Designing a minibinder against ribosome-binding factor A

A phenylalanine on a beta strand is the most distinctive residue of this site on bacterial ribosome-binding factor A. A leucine and a threonine lie near it, and beyond them runs a helix bearing an isoleucine and a pair of arginines.

Target sequence: MSDKGIRPLRVAELVQAELSRILIRDFQDDGTGLLTVTRVEMTPDLLSARVFFSVFGAGDAGALLDRIERSKARIRRALASRVKLKYNPQLFFALDPGPDHLARIDKLIEESKKHGR

Starting sequence of the 83-residue binder: SLSEEARAYLDRVMNLFGQFLFNNAMGARREGWEPSLAKVARLEELLIRLVVRELRKRGLDVTEEEVRGFLERFMRRKAAEAQ

All structures and binding outcomes described here were computed, and none was measured.

The starting design, which served as the first lead, laid two helices across target L34, T36 and F56, while the turn between them met target R21, I24 and R25.

The first design made the substitution L46F in the binder's second helix, where the leucine had rested on target G33 and L34. This variant was predicted to bind the target worse. It could not be placed reliably, so its contacts were unknown, but a ring may have been too bulky so near the target backbone.

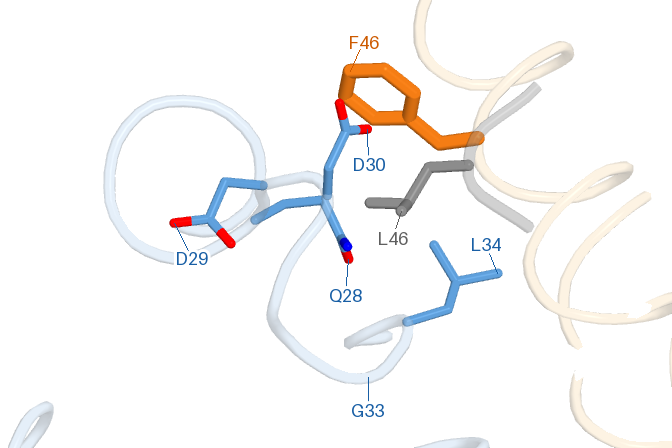
Binder L46F near target Q28, D29, D30, G33 and L34, with the old side chain in gray, the new one in orange and target residues in blue. In every panel, a dashed line is a polar contact in that particular model; the text goes by what most predictions agree on, which may be fewer bonds.

Next door, binder L47 lay against target L34 and F56. With L47W introduced, the predicted affinity fell. No dependable complex emerged, and the indole may have needed more room than those two side chains left.

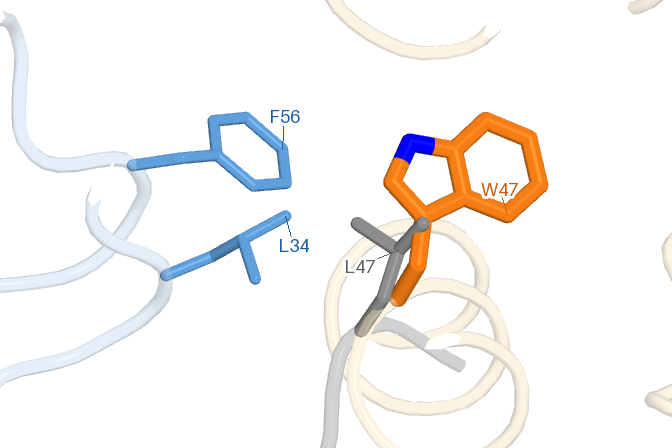
Binder L47W with target L34 and F56.

Another design paired L47N, at the same contact with L34 and F56, with A28S, at a first-helix position that had no regular partner. Compared with the current lead, the pair produced looser modelled binding. The binding geometry was uncertain. A polar amide between hydrophobic groups seemed the likelier cause, though neither substitution was tested alone.

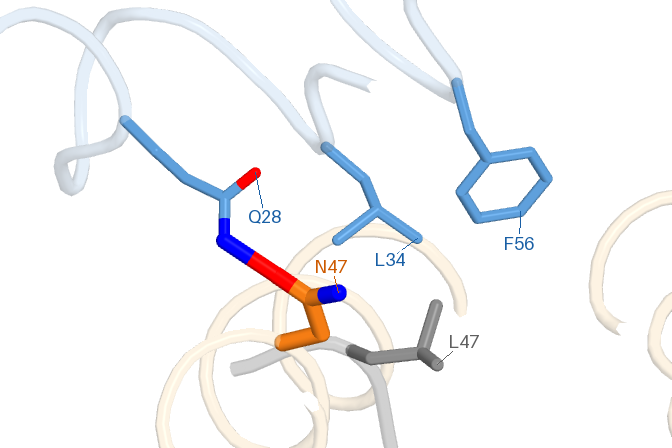
Binder L47N with target Q28, L34 and F56.

L47F exchanged that same leucine, seated on target L34 and F56, for a phenyl ring. The substitution was computed to disfavor binding, and it gave no trustworthy pose. Taken with tryptophan and asparagine, it suggested that this position needed both the size and the hydrophobicity of leucine.

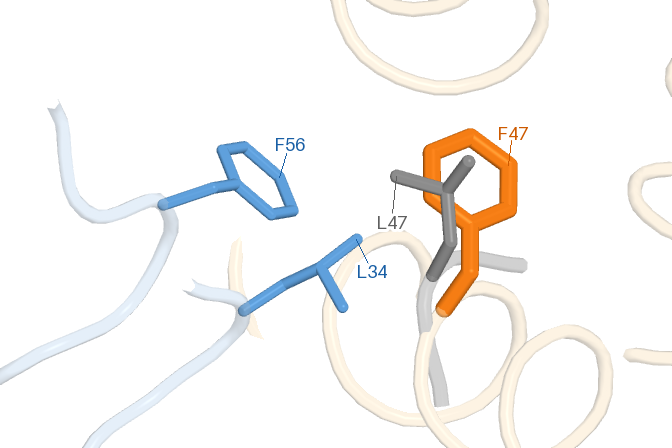
Binder L47F with target L34 and F56.

F20V and E54Q came together. In the first helix, binder F20 had covered target S20, I24, L35 and T36, while E54 in the second had grazed F56. The pair left predicted affinity about as it was and was not kept. Valine only brushed S20, I24 and T36, but Q54 settled on F56, and binder Y9 and R12 gained contacts among target I105, L108 and I109. Gains may have offset losses.

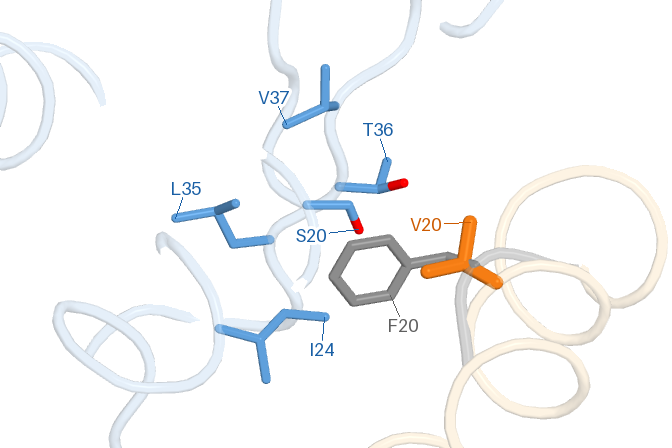
Binder F20V with target S20, I24, L35, T36 and V37.

The next design combined E34D and L46I. Binder E34, at the start of the second helix, had made a backbone hydrogen bond to target R21 and leaned on R25, while L46 had met G33 and L34. This variant was expected to bind worse. Without a reliable pose, the cost could not be assigned to either the shorter acid or the beta-branched isoleucine.

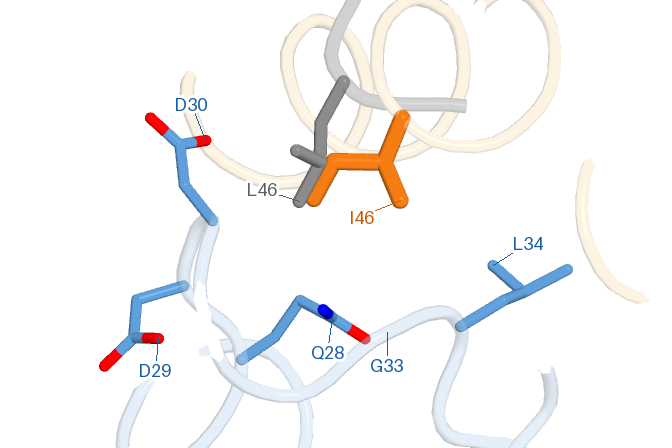
Binder L46I with target Q28, D29, D30, G33 and L34.

E34H alone replaced the glutamate beside target R21 and R25. With histidine there, the computed affinity dropped. Its contacts could not be established, but losing a negative charge next to two arginines was a plausible reason.

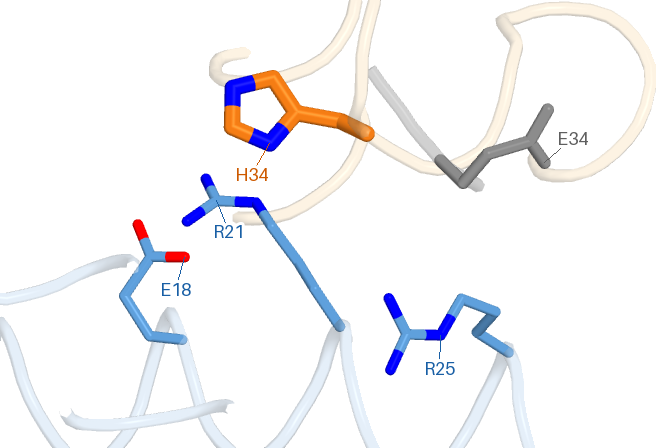
Binder E34H with target E18, R21 and R25.

E34D returned at that arginine contact, now with E5Y at a first-helix position that had no lasting contact. Against the current lead, these produced roughly equivalent predicted binding and were not carried forward. Y5 reached target I109, while D34 lost its steady contacts and binder P35 left I24. Binder N24 met I24 instead, E31 formed a salt bridge with R21, and R12 came near the like charge of target R104. Retaining the acid may have made aspartate more tolerable than histidine, or the new contacts may have compensated.

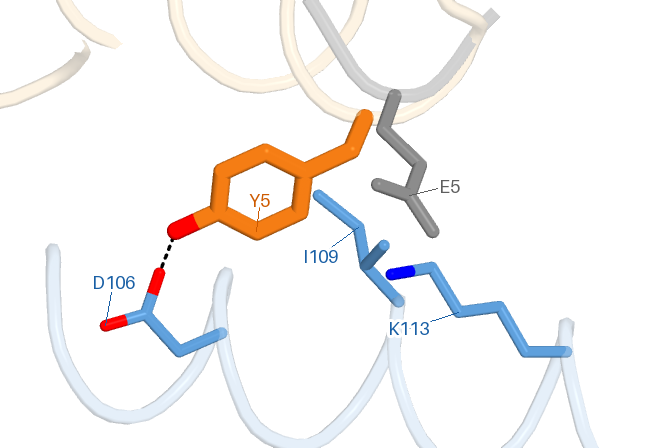
Binder E5Y with target D106, I109 and K113.

N24L and V51S altered one position in each helix. Binder N24 had scarcely reached target R21, and V51 had sat against F56. Together they strongly favored binding in the prediction, and this design became the current lead. L24 packed against target S20 and R21, whereas S51 kept only a light touch on F56. Binder V13, F20 and L50 gained contacts with target F56, V37 and G33, respectively. Leucine lying along the arginine's hydrocarbon stem was an appealing explanation, but its share was not isolated.

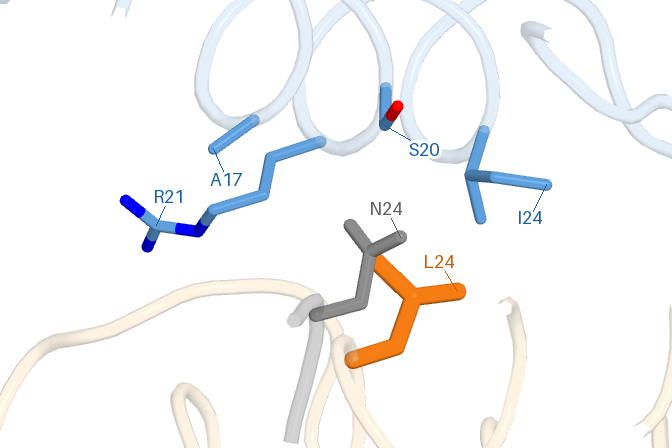
Binder N24L with target A17, S20, R21 and I24.

On this lead, K39F and L46F were made in the second helix. K39 had skimmed target I24, R25 and Q28, and L46 had lightly touched Q28, G33 and L34. The pair greatly weakened predicted affinity. No credible pose resulted. Crowding would agree with the earlier result for L46F alone, while the part played by K39F remained unknown.

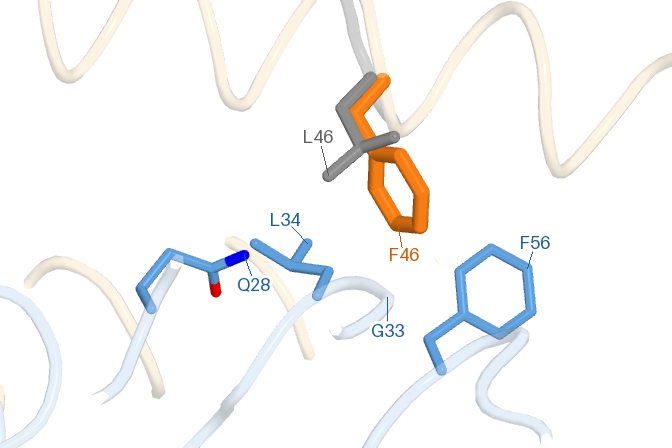
Binder L46F, laid onto the earlier design's pose, with target Q28, G33, L34 and F56.

Farther along that helix came L50S and R53H. Binder L50 had covered target G33, F56 and G57, and R53 had hydrogen-bonded to the backbone of G57. This variant was modelled to bind far worse, and its placement was unreliable. Loss of the hydrophobic cover, the hydrogen bond or both could have been responsible.

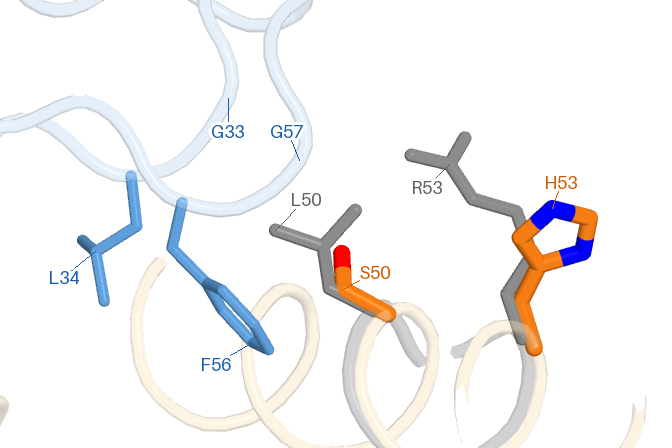
Binder L50S and R53H, laid onto the earlier design's pose, with target G33, L34, F56 and G57.

Binder F17, in the first helix, lay against target L34, T36, F56 and P99. With F17H introduced, predicted affinity rose sharply, and the substitution joined N24L and V51S in the current lead. Histidine still packed against T36 and F56 and added a hydrogen bond to T36, while binder Y9 gained contact with F56. The smaller, polar ring probably suited a surface where a threonine hydroxyl adjoined an aromatic side chain.

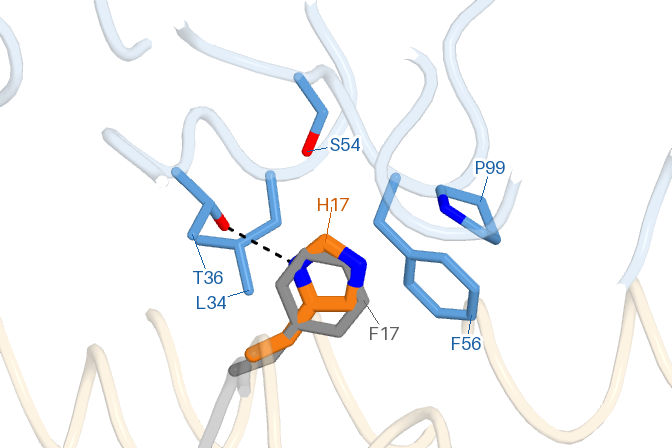
Binder F17H with target L34, T36, S54, F56 and P99.

R12P was then paired with S51A. In the first helix, R12 had rested on target H101, while S51 had been at the edge of F56. Relative to the current lead, they gave about equal computed binding and were set aside. P12 met target I105, and A51 packed against F56. Closer contact at position 51 may have mattered little, or a helix penalty from proline may have cancelled it.

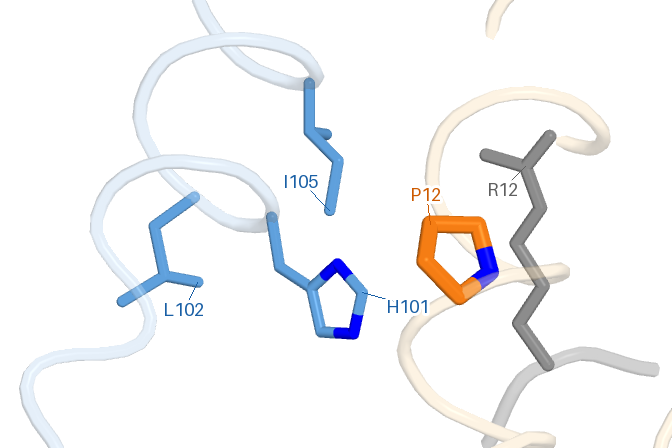
Binder R12P with target H101, L102 and I105.

F20Q replaced the ring that spanned target S20, I24, T36 and V37. Its predicted influence on binding was about neutral, and the lead kept phenylalanine. Glutamine lay against S20 and T36 and hydrogen-bonded to S20 and to the backbone of L35 and V37. These polar interactions apparently made up for the lost hydrophobic surface.

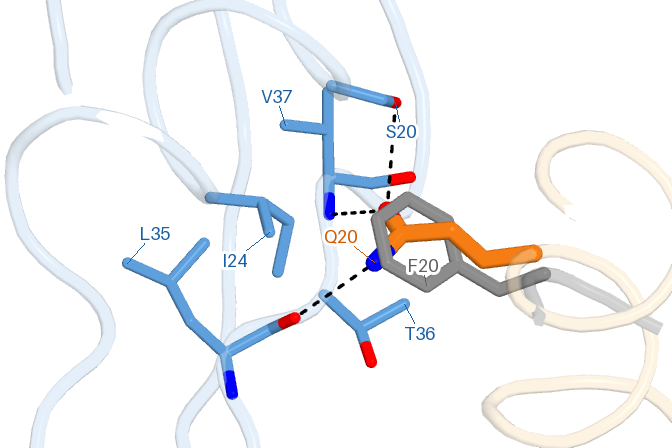
Binder F20Q with target S20, I24, L35, T36 and V37.

M26R changed a first-helix residue with no consistent target contact. It left the expected affinity essentially unchanged and was not retained. The arginine found no partner either, as would suit a position outside the interface.

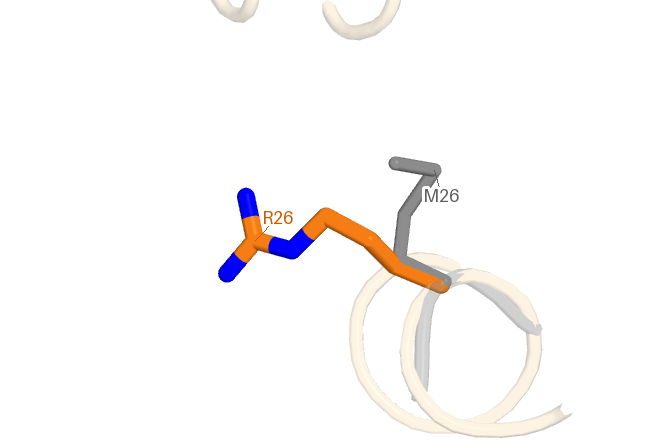
Binder M26R, with no target residue close enough to be drawn.

W33D in the loop was combined with S36M early in the second helix. W33 had leaned on target R21, and S36 had made no stable contact. The pair improved predicted affinity and became the current lead. D33 formed salt bridges with R21 and R25, and M36 packed against R21, I24 and R25. Binder L24 and K39 gained packing on I24 and E31 bridged to target R82, while P35 gave up R21 and I24. Matching the arginines' charges while covering their stems probably helped, although neither substitution could be credited separately.

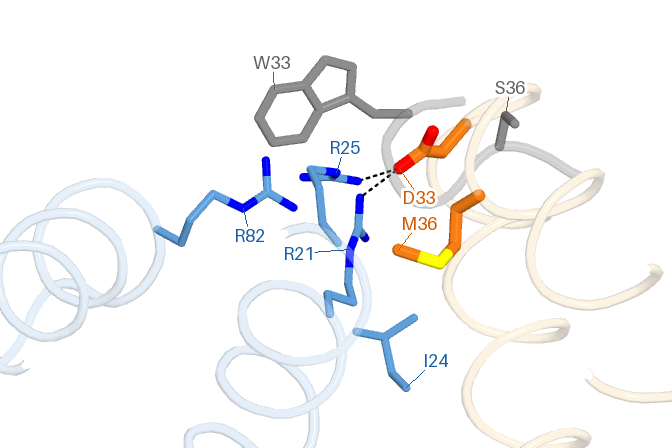
Binder W33D and S36M with target R21, I24, R25 and R82.

That design was the best overall. It carried F17H, N24L, W33D, S36M and V51S, had a confidently modelled interface, and was predicted to bind far better than the start.

Final sequence: SLSEEARAYLDRVMNLHGQFLFNLAMGARREGDEPMLAKVARLEELLIRLSVRELRKRGLDVTEEEVRGFLERFMRRKAAEAQ

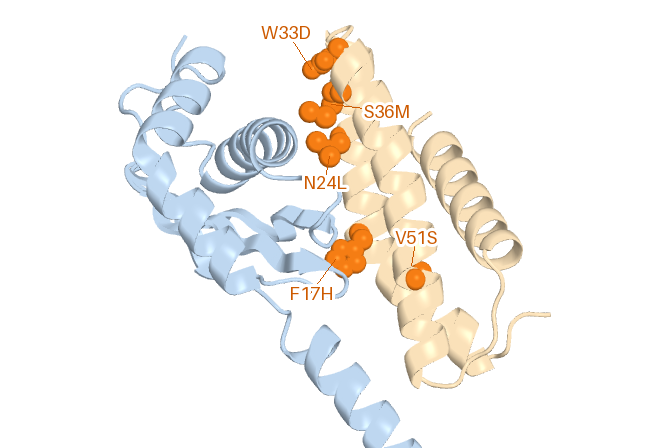
The whole final complex, with the target in pale blue, the binder in pale orange and the side chains that differ from the start as orange spheres.

The predictions favored a binder that covered target G33, L34, F56 and G57 with medium-sized aliphatic side chains, here L43, L46, L47 and L50, with V13 also on F56. At binder position 17 they preferred histidine, which could both pack and hydrogen-bond at target T36, and this was the only gain traced to a single substitution. Position 20 accepted either an aromatic ring or a glutamine that bonded to the strand backbone.

Along target S20, R21, I24 and R25, the favored arrangement placed hydrophobic side chains at binder positions 24 and 36 and acids nearby at 31, 33 and 34, although the evidence for 24, 33 and 36 came from paired substitutions and that for 31 from contacts alone. The predictions argued against aromatic rings at 46 or 47 and histidine at 34. Less directly, they also argued against small polar residues in place of the leucines at 47 and 50.